# Mutating a minibinder against GldH

A tyrosine stood beside a phenylalanine on one strand of the gliding motility lipoprotein GldH from Bacteroidaceae, marking a site built from strands and their flanking loops. Across it lay a 64-residue minibinder, presenting two helices and the loop between them. Every structure and binding effect described here was computed rather than measured.

Target sequence: MKSLLRNSLFCLFGACLMAACNENTVYHSYQSLPNEGWGKSDTLSFQCPVTDSIPGTLRLFAEVRNRSEYPYRNLYLFIHENLLDSTVWRTDTIAVNLADSTGRWTGNGWGSIYQTAVFVKSVRPLHPGNYTVKIVHGMQDEKLTGLNDVGIRIEKQGE

Starting binder: MTEDEKDQAMIDIVLELAEEHMKQMAKDPKKYGGSDKEEKYMVALSALTNELEDRIYFRALAAQ

In silico complex, binder last:
């Protein structure tokens, strides 16, 4: 009796987990930044596999987690990616607003960290492959303090 | 001047404008940071570079 109920609970729990998964998410990852700061020449690199034999359009988002001590209202990013064709690099210049004009953090807060997502672009890869997204900050600081994590989210665009 | 050379020259100018804008913002980030106008400016520059890069790439692909 207890083993049948436990097995049924595991099956239901597994089904709930699969139903809760975002089927459109192709890649979602964060890299932690050191407390002493994100160096101006430090490139964050994300390896993003695309396995569909006929890839659809993908939506690329940059995600930023700032701490309350981040000294600016915005964050500039350079994003370099080869999502169209793994042999051809393209550059995006992105401004991320982390606070409103009054200085209040606008990201989703959890603890002392605020999360912001910004849409970068849509791209349809020409082939399946292992693609790369690189991010470097565009602020003038040699070491940019106050950021906890920077990440990438890639989603399938609906048909 | 070829079409690729024209497109590349525009890309180079747009990237120079973006870099100069970021340098100006860094001189007084409280004055320029977080404004809707500044965000739209950067989005427009990125959209221009992406369009021009696409033109060069697909022109080369069509020539194969």
């Amino acid at each position: 009796m207890k083993s049948l109920l436990r097995n049924s609970l595991f099956c239901l729990f597994g089904a709930c987990l699969m139903a809760a998964c975002n089927e459109n998410t192709v890649y979602h990852s964060y890299q932690s930044l050191p407390n002493e700061g994100w160096g101006k020449s430090d490139t964050l690199s994300f390896q993003c596999p695309v396995t569909d034999s006929i890839p659809g359009t993908l939506r690329l988002f940059a995600e930023v987690r700032n701490r309350s001590e981040y000294p600016y209202r915005n964050l500039y990013l350079f994003i370099h990616e080869n999502l169209l064709d793994s042999t051809v690099w393209r550059t995006d210049t992105i401004a991320v607003n982390l606070a409103d004009s009054t200085g209040r953090w606008t990201g989703n807060g959890w603890g002392s960290i605020y999360q912001t997502a910004v849409f970068v672009k849509s791209v349809r890869p020409l082939h399946p492959g292992n693609y790369t997204v690189k991010i470097v900050h565009g602020m003038q600081d040699e070491k940019l303090t106050g950021l906890n994590d920077v990440g990438i989210r890639i989603e399938k665009q609906g048909e | 001047m070829t079409e690729d050379e024209k497109d590349q020259a525009m890309i180079d100018i747009v990237l120079e404008l973006a870099e100069e804008h970021m340098k100006q913002m860094a001189k007084d980030p409280k004055k320029y940071g977080g404004s809707d106008k500044e965000e739209k400016y950067m989005v427009a520059l990125s959209a221009l570079t992406n369009e021009l890069e696409d033109r060069i790439y697909f022109r080369a692909l069509a020539a194969q």

Each round mutated the parent, meaning the best design up to that point.

## Round 1: p.Lys37Glu, p.Glu39Gln and p.Glu53Leu

Grafting p.Lys37Glu, p.Glu39Gln and p.Glu53Leu onto the parent loosened its predicted grip. On helix 2, Glu39 had hydrogen-bonded to target Asn97 and Glu53 had rested against target Arg90, while Lys37 had no steady partner. The variant could not be placed reliably, and no single mutation could be blamed.

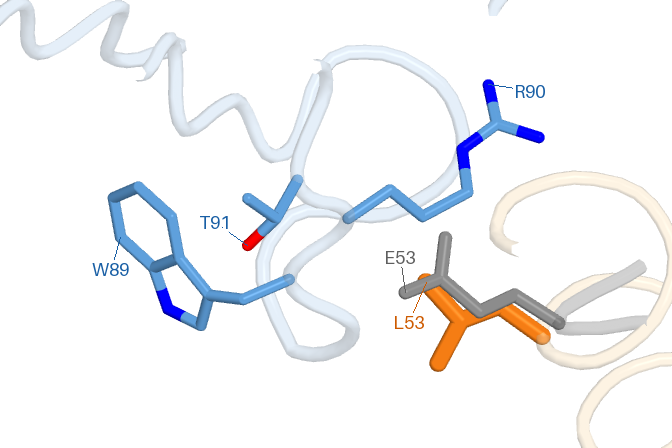
The p.Glu53Leu site with target Trp89, Arg90 and Thr91, showing the old side chain in gray, the new in orange and target residues in blue. Each close-up shows one of several predicted models, with close polar atoms joined by dashes; a bond that most other predictions lack is treated as absent in the text.

## Round 2: p.Met22Gln

With p.Met22Gln, modelled binding appeared diminished. Met22, on helix 1, had nestled against target Tyr76, Phe78 and Gly138. The variant's pose was uncertain, but a polar amide probably suited that aromatic patch less well than a greasy thioether.

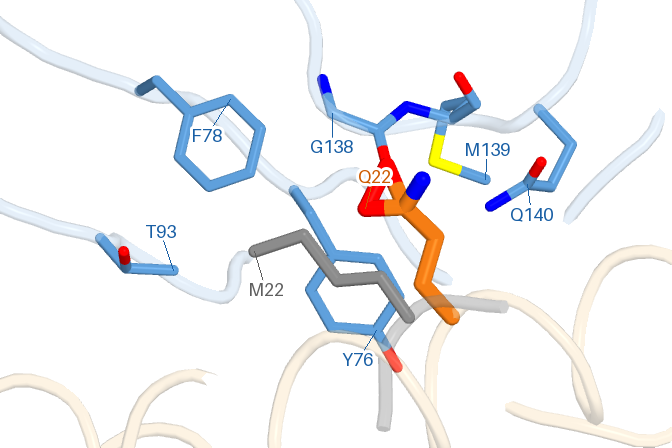
The p.Met22Gln site with target Tyr76, Phe78 and Gly138.

## Round 3: p.Asp54Gln

The p.Asp54Gln variant was predicted to bind less tightly than the parent. Asp54, on helix 2, had formed a salt bridge with target Arg90. Neutral glutamine could not supply that charge pairing, which may explain why no dependable pose emerged.

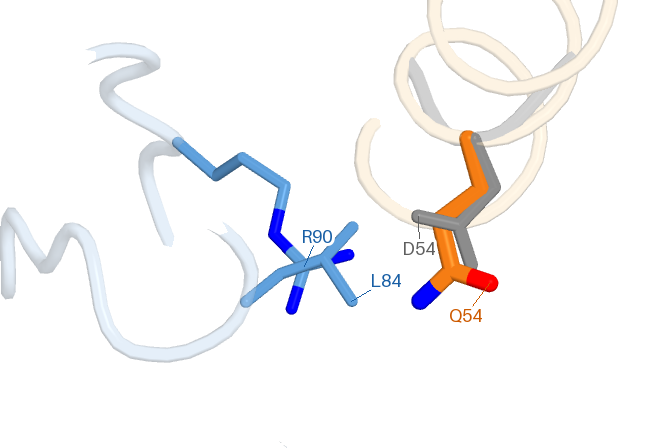
The p.Asp54Gln variant laid onto the parent's pose, with target Leu84 and Arg90.

## Round 4: p.Glu39Ile

The computed effect of p.Glu39Ile on binding was negative. Isoleucine's side chain could not replace the hydrogen bond from Glu39 to target Asn97, a plausible cost, although the model was too uncertain to show new contacts.

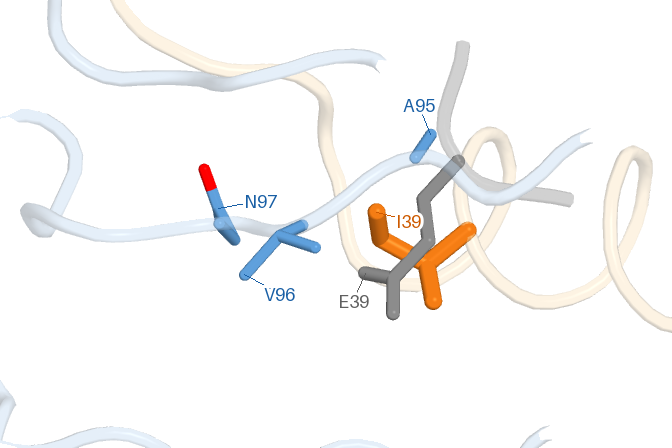
The p.Glu39Ile site with target Ala95, Val96 and Asn97.

## Round 5: p.Asp54Glu

Introducing p.Asp54Glu left the predicted grip essentially unchanged. The longer acid kept the salt bridge to target Arg90, suggesting that charge mattered more than reach. Binder Leu15 and Ala18 gained contacts with target Thr91 and Thr93, respectively, without evident benefit, and the parent was retained.

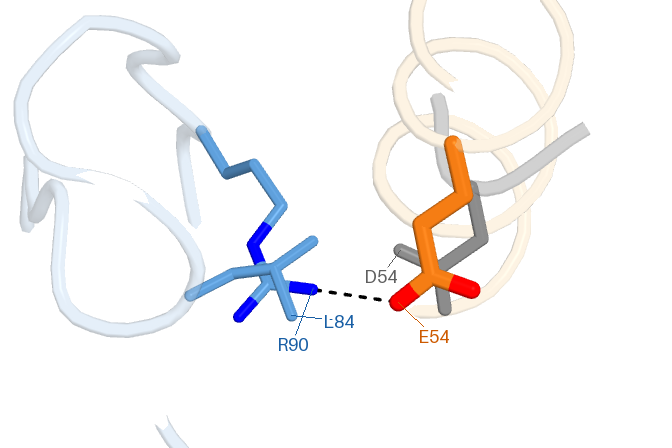
The p.Asp54Glu site with target Leu84 and Arg90.

## Round 6: p.Lys30Arg, p.Glu39Ser and p.Phe58Met

In the presence of p.Lys30Arg, p.Glu39Ser and p.Phe58Met, predicted binding weakened. The backbone of loop residue Lys30 had hydrogen-bonded to target Arg73, and Phe58 on helix 2 had made no lasting contact. Serine may have been too short to replace Glu39 against target Asn97, but the combined mutations and an unresolved pose left the cause open.

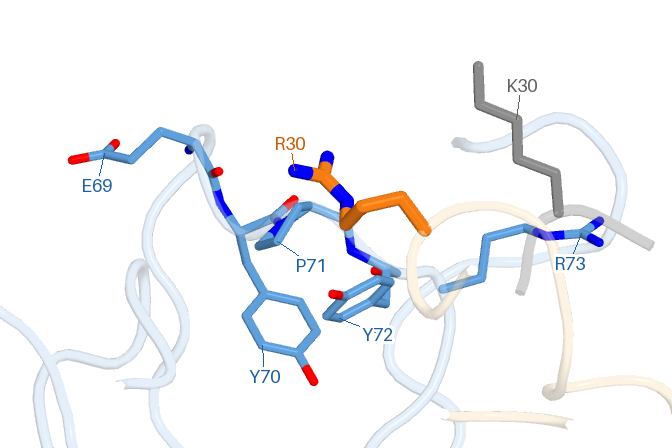
The p.Lys30Arg site, with the variant laid onto the parent's pose, beside target Pro71, Tyr72 and Arg73.

## Round 7: p.Gly33Asp

The p.Gly33Asp variant was expected to hold the target less tightly. Gly33 had made a backbone hydrogen bond to target Arg73, and the variant found no convincing placement. Glycine allows backbone angles that other residues resist, so aspartate may have distorted the binder's loop.

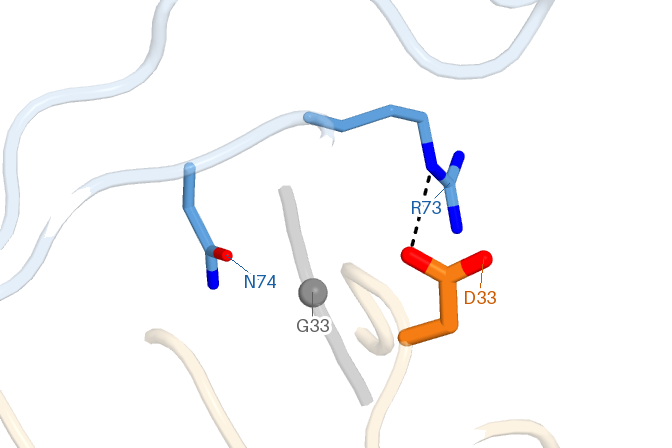
The p.Gly33Asp site with target Arg73 and Asn74.

## Round 8: p.Ile56Gln

The predicted effect of p.Ile56Gln was neutral. Neither side chain at this helix 2 position engaged the target steadily, which probably explained the tolerance. The mutation was not kept.

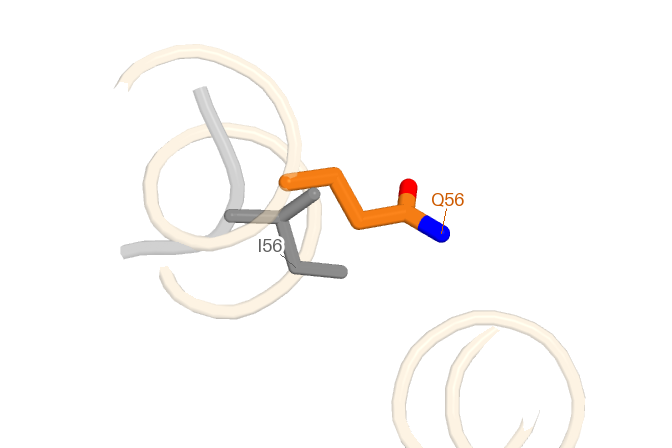
The p.Ile56Gln site, with no target residue near enough to draw.

## Round 9: p.Met22Ala

Putting p.Met22Ala into the parent loosened its modelled grip. No trustworthy pose remained, and a methyl group presumably could not cover target Tyr76, Phe78 and Gly138 as methionine had. Together with the glutamine result, this suggested a need for both bulk and nonpolar character.

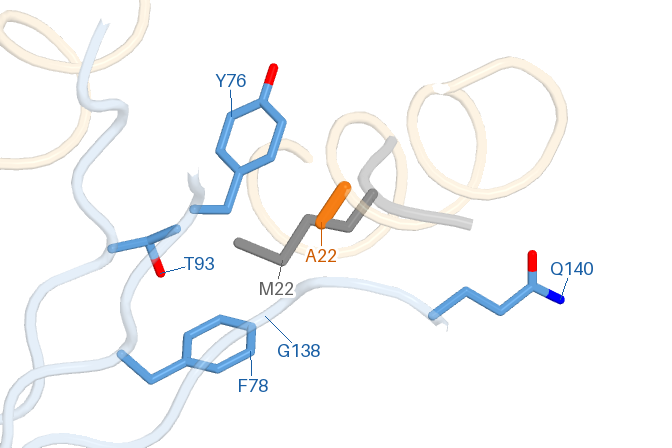
The p.Met22Ala site with target Tyr76, Phe78 and Gly138.

## Round 10: p.Asp54Phe

With p.Asp54Phe, computed binding appeared reduced. The acid that paired with target Arg90 was gone, and the binder's position became uncertain. An aromatic ring can stack on arginine, but here it seemed no substitute for the salt bridge.

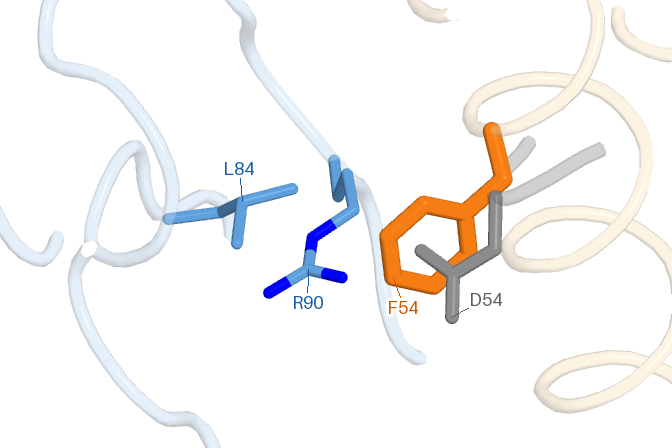
The p.Asp54Phe site with target Leu84 and Arg90.

## Round 11: p.Glu53Met

The complex with the p.Glu53Met variant was predicted to be looser than the parent's. Glu53 had lain against target Arg90, whereas methionine's contacts could not be established. Methionine offered a flexible chain but no charge, so attraction to the arginine may have been what was lost.

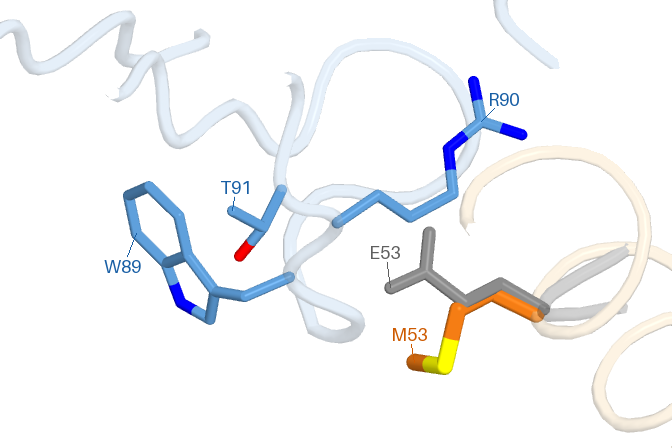
The p.Glu53Met variant laid onto the parent's pose, with target Trp89, Arg90 and Thr91.

## Round 12: p.Asp54Ser

The modelled effect of p.Asp54Ser on binding was negative. Like glutamine and phenylalanine, serine removed the charge facing target Arg90 and left the pose in doubt. Only glutamate had been tolerated, pointing to a need for an acid. The starting design was still the parent.

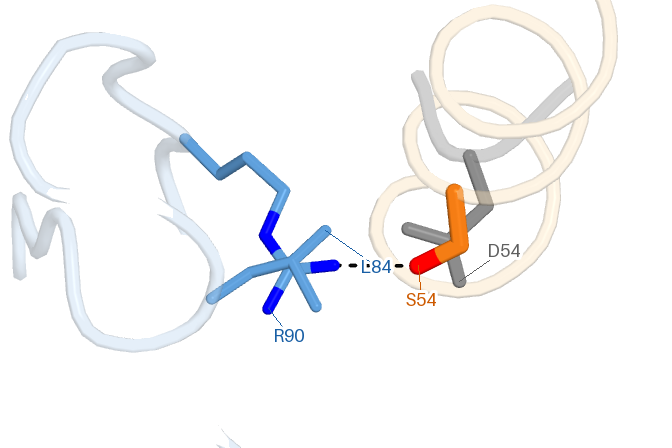
The p.Asp54Ser site with target Leu84 and Arg90.

## Round 13: p.Ser46Asn

Grafting p.Ser46Asn onto the parent greatly improved its predicted grip. Ser46, midway along helix 2, had touched target Thr93 and hydrogen-bonded to its backbone. Asparagine kept that bond while adding packing and a hydrogen bond with target Asp92, so the longer amide probably helped by engaging neighbouring strand residues at once.

Elsewhere, binder Met22 traded target Gly138 for Thr93, and binder Glu39 settled against target Asn97. This variant became the parent.

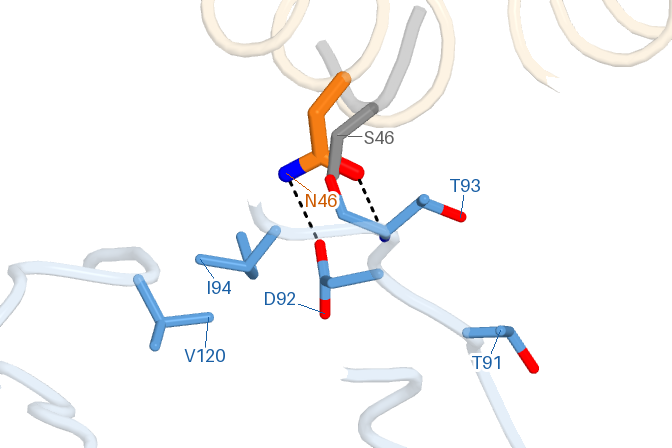
The p.Ser46Asn site with target Asp92, Thr93 and Ile94.

## Round 14: p.Glu39Gln

In the presence of p.Glu39Gln, modelled binding appeared enhanced. Glutamine still leaned on target Asn97, but its hydrogen bond went instead to the backbone of target Ala95. An amide can donate to a backbone carbonyl, as a carboxylate cannot, which may explain the gain. Binder Lys30 also met target Tyr72, and binder Glu53 added a backbone hydrogen bond with target Arg90.

The mutation was carried forward. The loss in round 1 might therefore have reflected its companion mutations or the earlier parent.

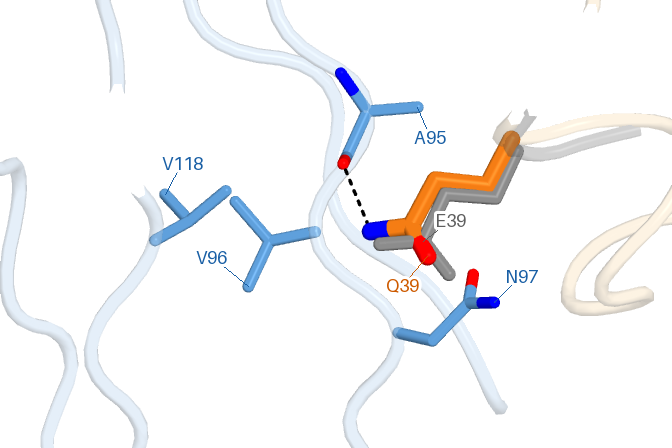
The p.Glu39Gln site with target Ala95, Val96 and Asn97.

## Round 15: p.Lys30Met, p.Asp36Asn and p.Gln39Met

The variant carrying p.Lys30Met, p.Asp36Asn and p.Gln39Met was predicted to bind far less tightly. Lys30 had engaged target Tyr72 and Arg73, while Asp36 on helix 2 had only grazed target Asn97. Methionine could not reproduce the bond from Gln39 to target Ala95, one possible cause, but no reliable pose emerged and the effects could not be separated. The parent stayed.

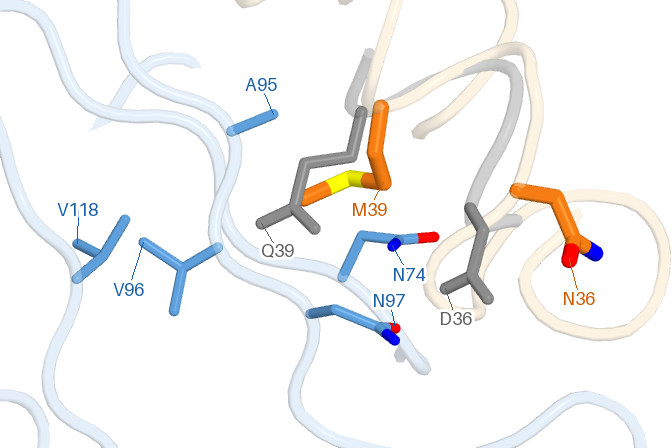
The p.Gln39Met and p.Asp36Asn sites with target Asn74, Ala95 and Asn97.

## Round 16: p.Ala18Gln, p.Lys37Glu and p.Val43Ser

The joint effect of p.Ala18Gln, p.Lys37Glu and p.Val43Ser on predicted binding was positive. Gln18 on helix 1 reached target Thr93, where alanine had made no steady contact. Positions 37 and 43 on helix 2 lacked a regular partner before and after. Binder Met22 returned from target Thr93 to Gly138, and binder Gly34 lost a backbone hydrogen bond to target Asn97. All three mutations were kept, though none could be credited alone.

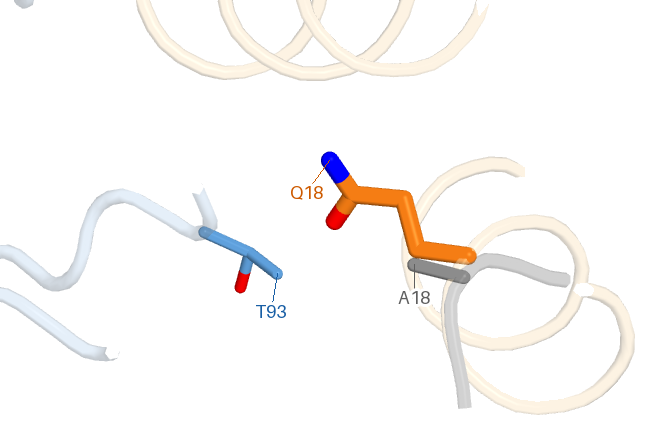
The p.Ala18Gln site with target Thr93.

## Round 17: p.Gln18Ser

Adding p.Gln18Ser left the parent's computed grip about the same. Serine only brushed target Thr93, binder Met22 shifted from target Gly138 back to Thr93, and binder Gly34 regained its bond to target Asn97. Glutamine's packing thus seemed dispensable, leaving the previous gain unexplained by the contacts. The parent was retained.

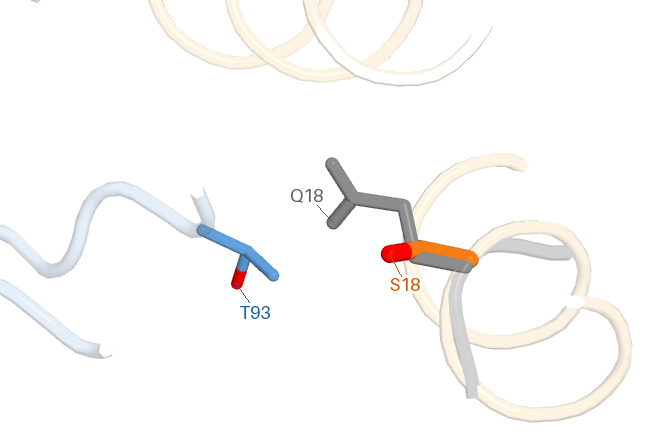
The p.Gln18Ser site with target Thr93.

## The final design

The best design came from round 16 and carried p.Ala18Gln, p.Lys37Glu, p.Glu39Gln, p.Val43Ser and p.Ser46Asn. Its predicted binding was far better than the starting design's, and its interface was modelled with confidence.

Final binder: MTEDEKDQAMIDIVLELQEEHMKQMAKDPKKYGGSDEEQKYMSALNALTNELEDRIYFRALAAQ

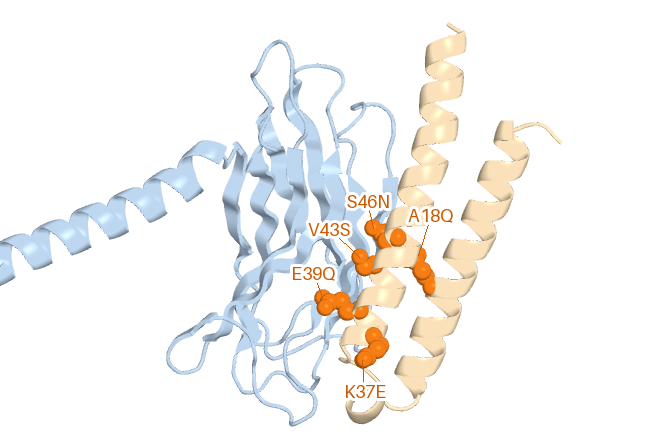
The whole final complex, with the target pale blue, the binder pale orange and side chains that differ from the start as orange spheres.

## What GldH wanted from a binder

The predictions favored amides along the target strand from Asp92 to Asn97. Binder Asn46, bonded to target Asp92 and the Thr93 backbone, gave the largest gain, and binder Gln39 reached the backbone of target Ala95. They also favored a long nonpolar side chain at binder position 22, against target Tyr76 and Phe78, and acids at binder positions 53 and 54, beside target Arg90. Either aspartate or glutamate served at 54.

In the final model, binder Asn50 also hydrogen-bonded to target Asp92 and Lys121, and binder Tyr57 lay among target Leu84, Asp85, Val88 and Leu126, though neither position was varied.

The predictions argued against shrinking binder Met22 or making it polar, removing either charge at 53 or 54, putting a hydrophobic residue at 39, and replacing the loop's Gly33 with aspartate.